The target is the 3'-5' exoribonuclease Rv2179c-like domain-containing protein from Atopomonas.

Target sequence: MALVFIDTEFTALADDARLISLALVGEGGAPVFYVEVNDHWDETQCSEFVREVVLPQLNMAEDGMGLAEAALALRCFIEALGEHVEIASDAPGWDGAMLEQLFSASGVPWPGRLQRKLRNVGHLRDHLPDSLFPHHALDDAKQLARAWAAL

Starting minibinder sequence: QLEDILDDFRVIFRYASRANFGDNEEVWNAVKYIFRRHGYSEEDYDEFVEEAEDQKDRGGTRSDFERAFEEFVEER

Structure prediction before any mutation:
Amino acid sequence: MALVFIDTEFTALADDARLISLALVGEGGAPVFYVEVNDHWDETQCSEFVREVVLPQLNMAEDGMGLAEAALALRCFIEALGEHVEIASDAPGWDGAMLEQLFSASGVPWPGRLQRKLRNVGHLRDHLPDSLFPHHALDDAKQLARAWAAL
Amino acid sequence: QLEDILDDFRVIFRYASRANFGDNEEVWNAVKYIFRRHGYSEEDYDEFVEEAEDQKDRGGTRSDFERAFEEFVEER
Repeated sequence: MALVFIDTEFTALADDARLISLALVGEGGAPVFYVEVNDHWDETQCSEFVREVVLPQLNMAEDGMGLAEAALALRCFIEALGEHVEIASDAPGWDGAMLEQLFSASGVPWPGRLQRKLRNVGHLRDHLPDSLFPHHALDDAKQLARAWAAL
Repeated sequence: QLEDILDDFRVIFRYASRANFGDNEEVWNAVKYIFRRHGYSEEDYDEFVEEAEDQKDRGGTRSDFERAFEEFVEER
């Protein structure tokens, strides 16, 4: 079983939130998956916080791709791990909803090796300052992986 | 599943503006969504809102709000 750490950024804290970015970071800090979705949301859907904090950290020229392309890339990343995969999250309801949105809205099948239930690792945040988590999916997922390794 | 709902709730305060929690529509919409996602009824949400408005009227902190939420879900 491979353990990977997820984080997502999305337009707002709402049931109609749209995925902006997603990262997976393997146990031990590698391998790494990161995408920014460029065809699924627009700035008018974003909360003030997201526009002021999340969006300025994006680099769409480097990491941008469409939702369907992102789903296929994530599927390939999962399959390349070569074993059954469990995802760990510090917010399983939010990250789980965004992960499900990625596959359901794109029409790409959920990977057979990917366990549907996310492992809750929210306890990793209990003694860490919020400043270690800048609201960038890749940086935040790496910090979870780092915190896990320090146990 | 108590840990799952509590961690989802804590995300709200990582994303919320620094405005007064009790007056922030985004915070309340997120709380309603979390209740629905974890199998709570709209009546459960309405009851929590009523309890939490006492906290709002007294100028409650993030910690007060989080504790009220934790106590509410533990009772159910």

All structures and binding effects described here are computed, and none has been measured.

## Mutant 1: Tyr15Arg

Tyr15Arg, in the binder's first helix, gives a predicted gain in binding. The tyrosine donates a hydrogen bond to target Glu9 and rests against target Leu13, Phe49 and His135. Arginine turns the hydrogen bond into a salt bridge and lies along target Phe10, Leu13 and Phe49. Its long aliphatic stem and charged tip probably suit a site where a carboxylate borders nonpolar residues. Although binder Arg14 loses its salt bridge to target Asp90, this mutant becomes the template, the best design so far and the basis for further mutations.

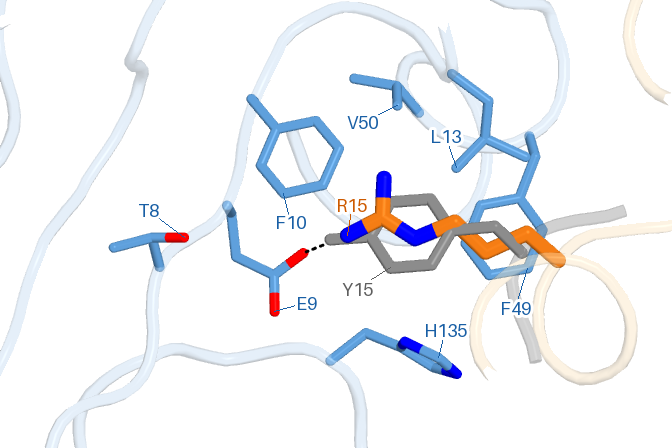
Tyr15Arg near target Glu9, Phe10, Leu13 and Phe49, with the old side chain in gray, the new one in orange and target residues in blue. Throughout, dashed lines are the polar contacts of just the one model drawn; the text goes by what most predictions agree on, which may be fewer bonds.

## Mutant 2: Asp7Arg and Arg14Phe

Together, Asp7Arg and Arg14Phe leave predicted binding about the same. Both lie in helix 1. Position 7 trades a hydrogen bond to target Asn120 for one to the Gly122 backbone and a salt bridge to Asp126. Phe14 removes a positive charge from beside target Arg125 and settles against Asp130, Phe133 and His135. The mutations may each be neutral or may cancel, and neither is kept.

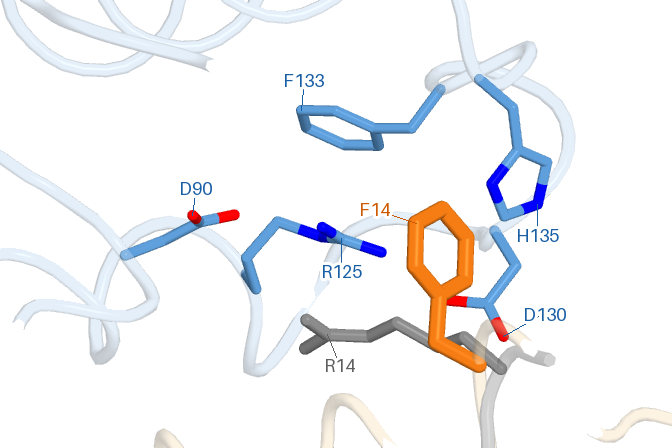
Arg14Phe with target Arg125, Asp130, Phe133 and His135.

## Mutant 3: Asp8Arg

Asp8Arg is predicted to diminish binding sharply. In the template, this helix 1 aspartate sits against target Gly93 and Trp94 and hydrogen bonds to the backbone of both, near the start of a target helix. A short, negative side chain is well suited to the backbone NH groups exposed at such a site. Arginine is long and positive, which probably explains why the mutant cannot be placed reliably on the target. Asp8 stays.

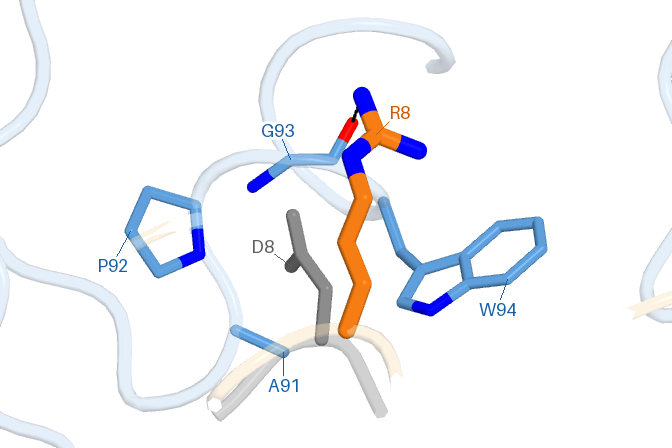
Asp8Arg beside target Ala91, Pro92, Gly93 and Trp94.

## Mutant 4: Arg15Glu and Glu26Arg

The double charge reversal Arg15Glu and Glu26Arg is expected to make a weaker binder. The template's Arg15 pairs with target Glu9, while Glu26, in helix 2, touches target Leu13 and hydrogen bonds to its backbone. The mutant's binding geometry is uncertain. Repulsion between Glu15 and target Glu9 is a plausible cause, but Arg26 may contribute. Both mutations are discarded.

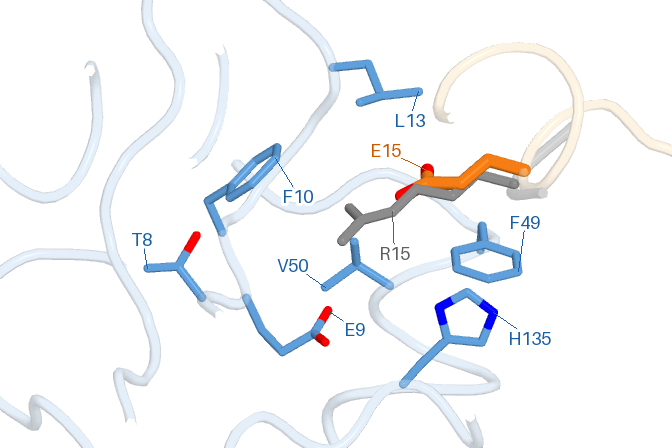
Arg15Glu with target Glu9, Phe10, Leu13 and Phe49.

## Mutant 5: Arg10Lys and Tyr33Thr

Combining Arg10Lys with Tyr33Thr is predicted to boost binding. In helix 1, Arg10 has no lasting partner, whereas lysine forms a salt bridge to target Asp126. In helix 2, Thr33 retains the tyrosine's contacts with target Asp15 and Trp94, adds Ala14, and hydrogen bonds to the Asp15 backbone. The shorter side chain may fit this target loop more closely, although binder Glu26 loses its hold on target Leu13. Either mutation could account for the gain, and both enter the template.

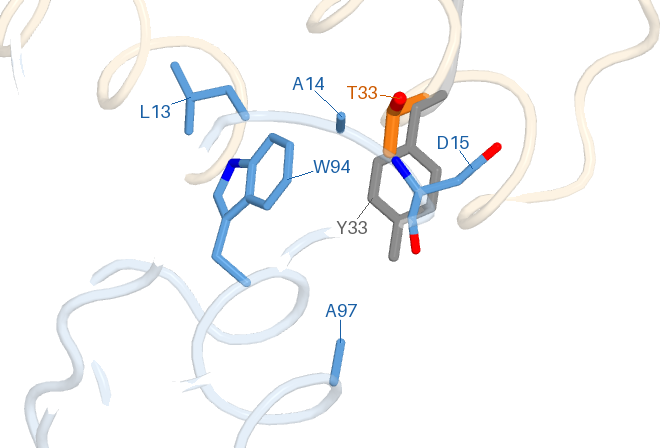
Tyr33Thr with target Ala14, Asp15 and Trp94.

## Mutant 6: Asp7Tyr

With Asp7Tyr, the design is expected to be a stronger binder. The helix 1 aspartate hydrogen bonds to target Asn120 and touches Gly122. Tyrosine gives up that bond but extends across target Gly122, His123 and Asp126, hydrogen bonding to the last. The broader contact may help, as may removing a negative charge near Asp126. Tyr7 is carried forward.

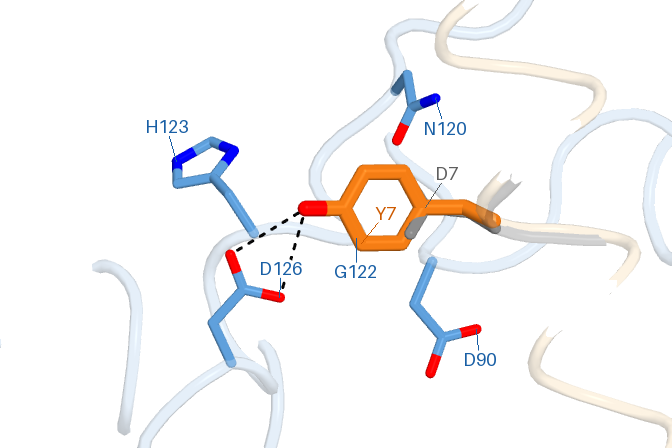
Asp7Tyr with target Asn120, Gly122, His123 and Asp126.

## Mutant 7: Ile12Glu and Ile34Val

Ile12Glu and Ile34Val together produce a large predicted loss. In the template, Ile12 of helix 1 only grazes target Leu13, and Ile34 of helix 2 rests on target Trp94. No dependable model of the mutant complex emerges. Valine merely removes one carbon, whereas glutamate brings a charge into nonpolar surroundings. That makes Glu12 the likelier cause, though this pair alone cannot establish it. The template is retained.

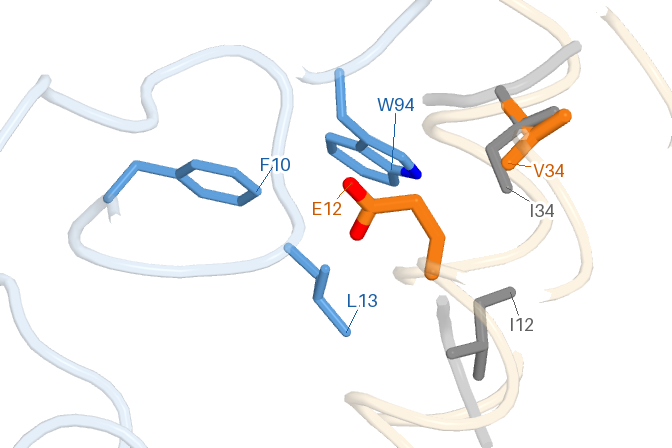
Ile12Glu and Ile34Val laid onto the template's pose, with target Phe10, Leu13 and Trp94.

## Mutant 8: Ala30Gly

Ala30Gly has no appreciable effect on predicted binding. The alanine methyl group in helix 2 touches target Leu13. Without it, the two backbones form a hydrogen bond. That bond may be offset by the lost packing and by glycine's low helix propensity. The template keeps Ala30.

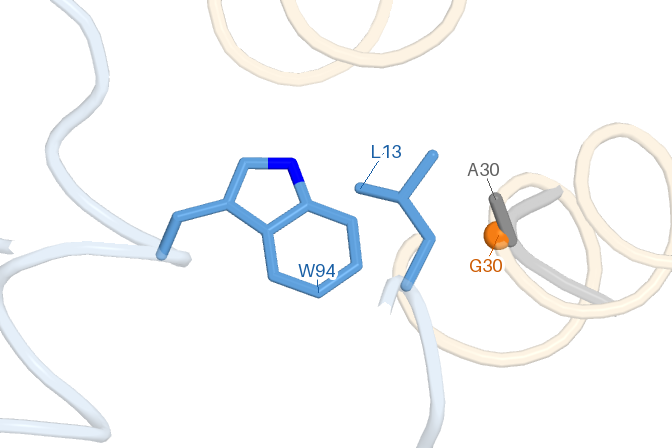
Ala30Gly with target Leu13 and Trp94.

## Mutant 9: Glu3Asp and Asn29Ser

The mutant carrying Glu3Asp and Asn29Ser is expected to bind much like the template. Position 3, early in helix 1, bonds to target Asn120 through its backbone, so shortening the side chain preserves the interaction. In helix 2, Asn29 only brushes target Leu13, and serine makes similarly faint contact with Leu13 and Ala14. Neither mutation is adopted.

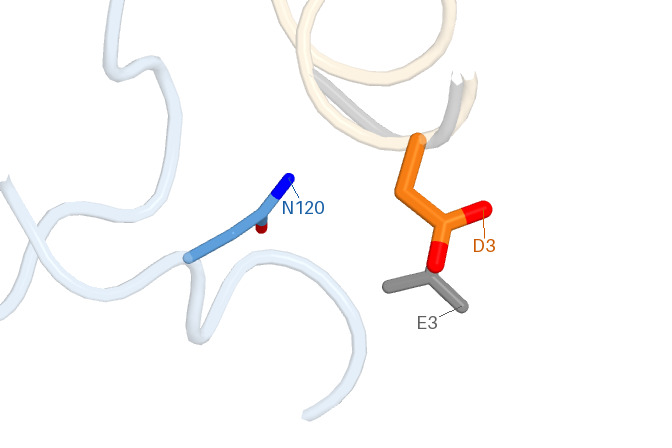
Glu3Asp beside target Asn120.

## Mutant 10: Arg62Glu

Arg62Glu brings neither a predicted gain nor a loss. The helix 4 arginine forms a salt bridge with target Asp130, while glutamate finds no stable partner. Binder Arg14 also loses its bridge to Asp130. These ion pairs apparently contribute little, as is common for charges exposed to water. Arg62 remains.

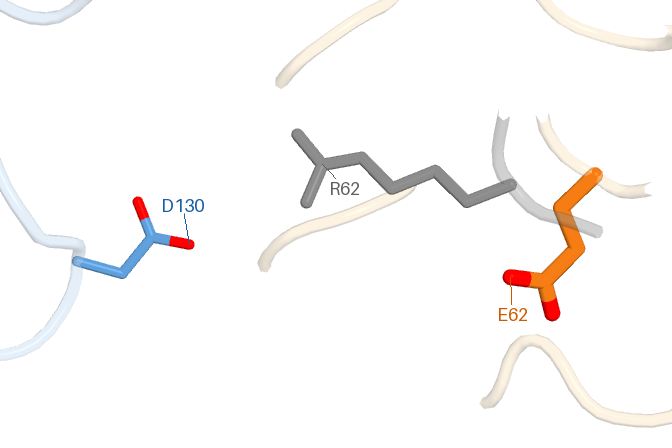
Arg62Glu beside target Asp130.

## Mutant 11: Tyr7Ser, Val11Phe and Ala30Gly

The combination of Tyr7Ser, Val11Phe and Ala30Gly yields a predicted gain. Ser7 gives up the tyrosine's contacts with target Gly122, His123 and Asp126 and restores a hydrogen bond to Asn120. One turn along helix 1, Val11 touches only target Trp94, but phenylalanine reaches Phe10, Leu13, Ala91 and Trp94. Gly30 again bonds backbone to backbone with target Leu13. Nearby, binder Ile12 now meets target Trp94, and binder Arg14 switches from target Asp130 to Asp90.

Filling the hydrophobic pocket with Phe11 is an attractive explanation, particularly since Ala30Gly was neutral alone. Its effect cannot be separated from those of its companions, however. All three mutations pass into the template.

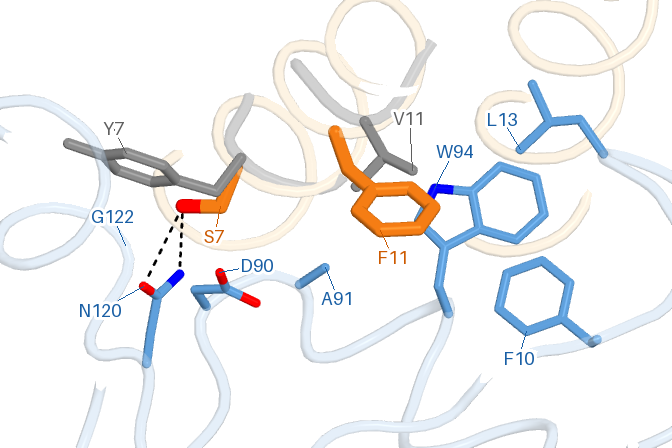
Tyr7Ser and Val11Phe with target Phe10, Leu13, Ala91, Trp94 and Asn120.

## Mutant 12: Ile34Val, Gln55Glu and Ser63Ala

Predicted binding is essentially unchanged by Ile34Val, Gln55Glu and Ser63Ala. Valine maintains the isoleucine's contact with target Trp94. Position 55 in helix 3 and position 63 in helix 4 do not consistently touch the target before or after mutation, so little effect would be expected from them. None of the three is kept.

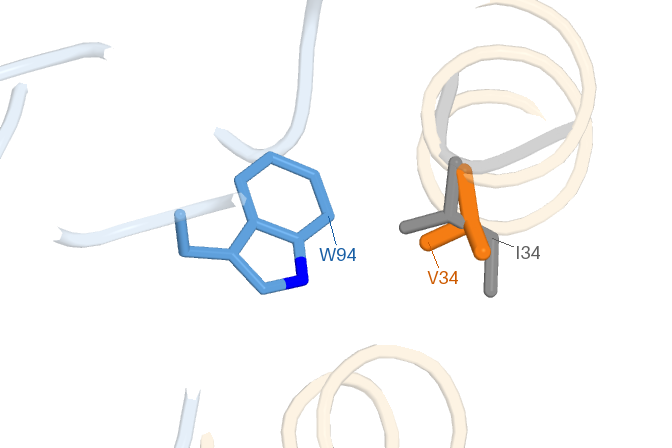
Ile34Val beside target Trp94.

## Mutant 13: Ile34Val

On its own, Ile34Val is also predicted to leave binding as it was. Either branched side chain rests on target Trp94. With valine, binder Arg37 joins that contact, while binder Asn29 loses a hydrogen bond to the target Leu13 backbone. This tolerance points further toward Ile12Glu as the cause of the loss in mutant 7, although the template has changed since then. Ile34 is retained.

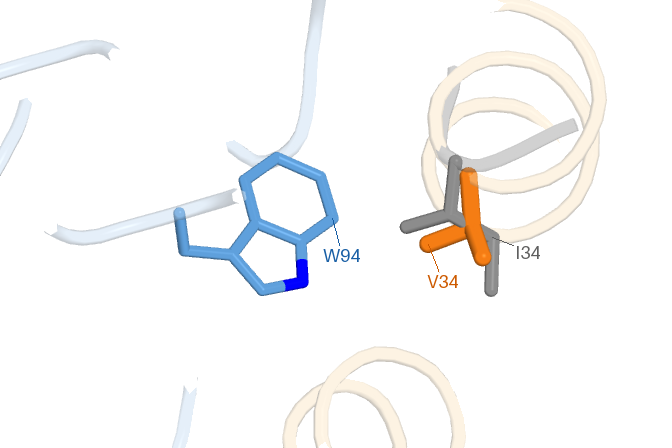
Ile34Val with target Trp94.

## Mutant 14: Asp8Trp and Glu26Phe

Introducing Asp8Trp and Glu26Phe is expected to give a much weaker binder. The template's Asp8 hydrogen bonds to the backbone of target Gly93, and its Glu26 touches target Leu13 and hydrogen bonds to Ser47. Neither aromatic replacement can accept hydrogen bonds as a carboxylate does, and the mutant has no well-defined bound position. Together with Asp8Arg, this suggests that position 8 does not tolerate bulk, though Phe26 may share responsibility. Both mutations are dropped.

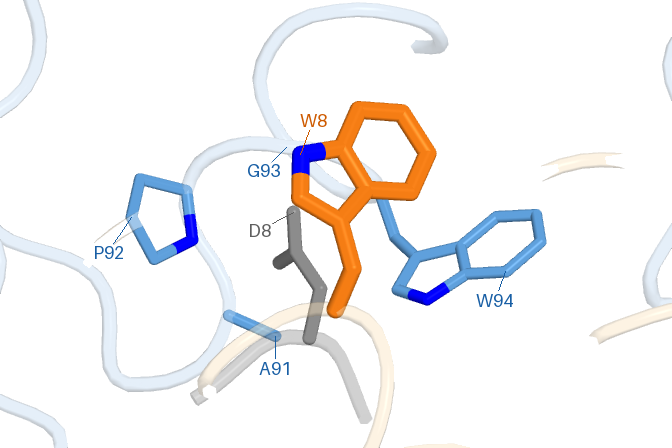
Asp8Trp with target Ala91, Pro92, Gly93 and Trp94.

## Mutant 15: Ser7Asn

Ser7Asn results in a predicted loss. Asparagine preserves the hydrogen bond to target Asn120 and adds contact with Gly122, but binder Arg14 loses a salt bridge to target Asp126. These changes do not clearly explain the result. Size alone is an unsatisfying answer, since the much larger tyrosine was favorable in an earlier template. Ser7 stays.

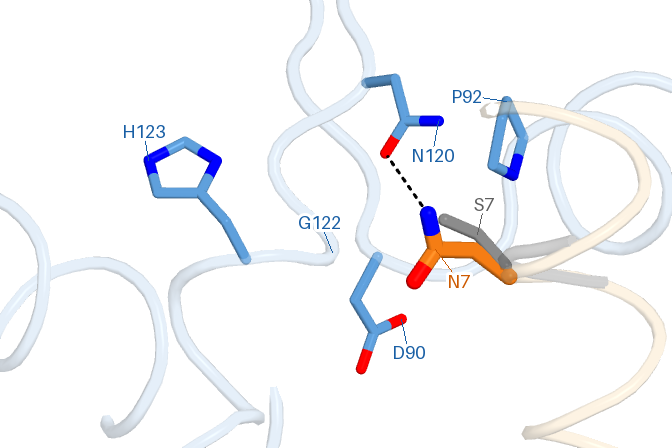
Ser7Asn with target Asp90, Asn120, Gly122 and His123.

## Mutant 16: Ala16Val

Ala16Val makes little difference to predicted binding. From the loop after helix 1, alanine just reaches target Phe49, and valine makes only glancing contact with Phe49 and Leu13. The added nonpolar surface probably remains too distant to be usefully buried. The template is unchanged.

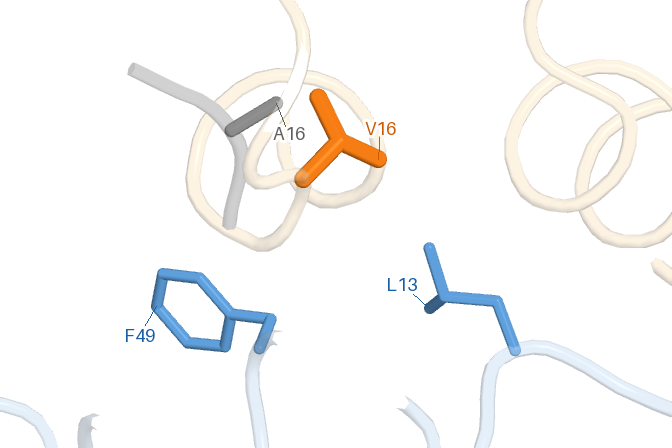
Ala16Val near target Leu13 and Phe49.

## Mutant 17: Gly30Asn

Gly30Asn is predicted to diminish binding greatly. Asparagine contacts target Leu13, but the glycine's backbone hydrogen bond to that residue disappears. Other links go with it: binder Asn29 to the target Leu13 backbone, binder Glu26 to target Ser47, and binder Arg14 to target Asp90. Since alanine and glycine performed alike earlier, the missing backbone bond is unlikely to be the whole cause. More probably, a larger polar side chain disturbs the close fit of helix 2 against the target loop. Gly30 is retained.

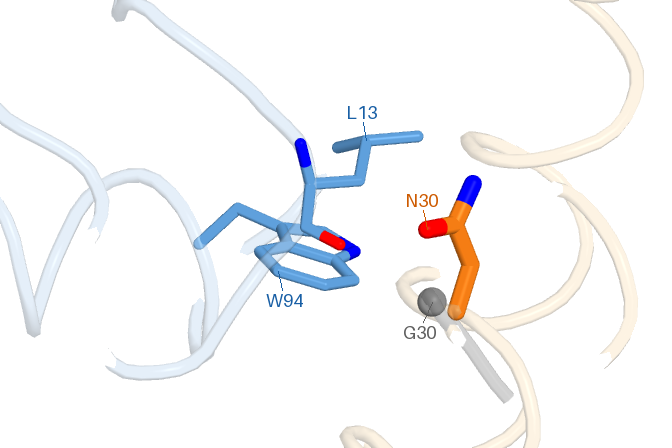
Gly30Asn with target Leu13 and Trp94.

## Mutant 18: Gln1Asp, Phe35Leu and Arg36Glu

With Gln1Asp, Phe35Leu and Arg36Glu, predicted binding holds level. At the N terminus, aspartate converts a faint contact with target Lys117 into a salt bridge. In helix 2, Glu36 forfeits the arginine's packing and salt bridge with target Asp15, while position 35 engages the target with neither side chain. The ion pairs gained and lost may balance, or both may be weak. The mutations are not carried forward.

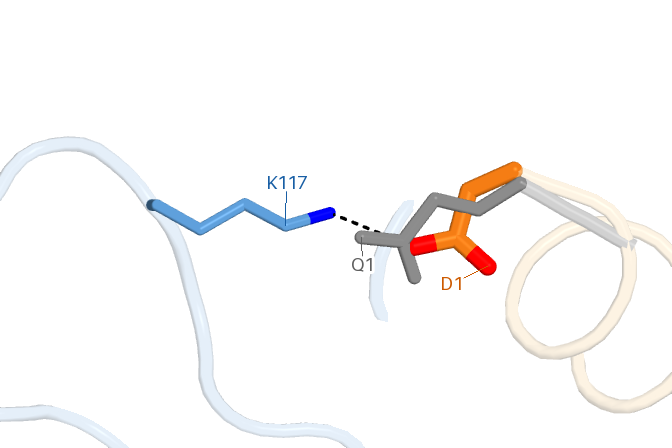
Gln1Asp beside target Lys117.

## Mutant 19: Leu6Val and Asn29Ser

Leu6Val and Asn29Ser are expected to make neither a stronger nor a weaker binder. Position 6 in helix 1 has no persistent target contact as leucine or valine. Ser29 reproduces the asparagine's hydrogen bond to the target Leu13 backbone, suggesting that either small polar residue serves. The template stands.

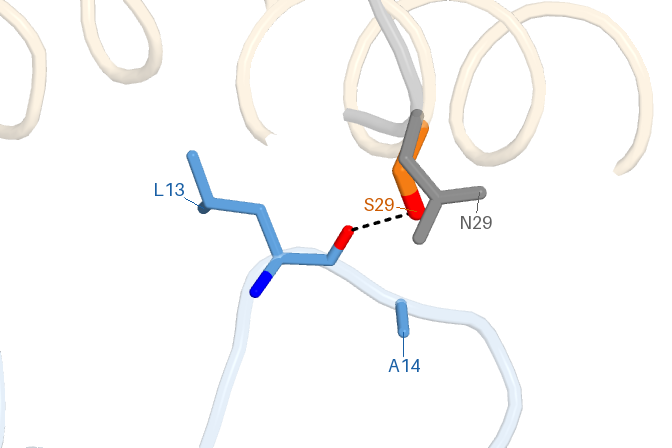
Asn29Ser with target Leu13 and Ala14.

## The resulting design

The best design overall is mutant 11. Relative to the start, it carries Asp7Ser, Arg10Lys, Val11Phe, Tyr15Arg, Ala30Gly and Tyr33Thr. It is expected to be a much stronger binder, and its interface is modelled with confidence.

Final sequence: QLEDILSDFKFIFRRASRANFGDNEEVWNGVKTIFRRHGYSEEDYDEFVEEAEDQKDRGGTRSDFERAFEEFVEER

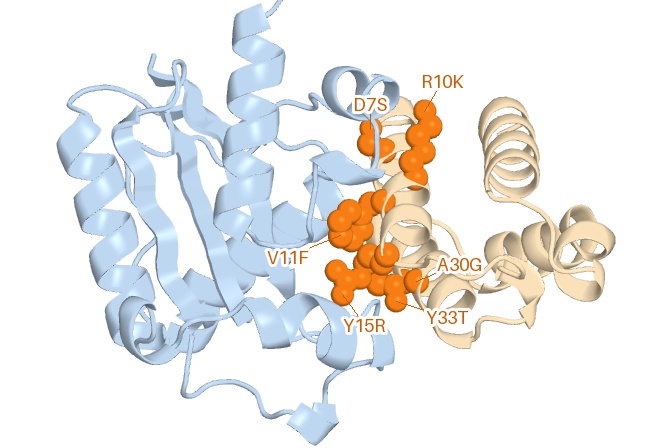
The final complex, with the target in pale blue, the binder in pale orange and side chains that differ from the start as orange spheres.

## What the predictions favor

The predictions favor a binder whose first two helices cover the nonpolar patch around target Leu13 and Trp94. Binder Phe11, Ile12 and an isoleucine or valine at 34 supply hydrophobic contact. Asp8 provides a short, negative partner for the backbone at target Gly93, and Arg15 pairs with target Glu9 while lying against Leu13 and Phe49. Along the target loop from Leu13 to Asp15, glycine or alanine at binder position 30 allows a close approach.

Thr33, which bonds to that loop's backbone, and Lys10, which pairs with target Asp126, are favored as a pair. Binder position 7 depends on context: tyrosine outperforms aspartate in one template, and serine outperforms asparagine in another. Outlying salt bridges, such as that of binder Arg62, appear to matter little.

The clearest mutations to avoid are arginine at binder position 8 and asparagine at 30. Tryptophan at 8, glutamate at 12 or 15, and arginine or phenylalanine at 26 are also suspect, although each appears only in a double mutant with a predicted loss.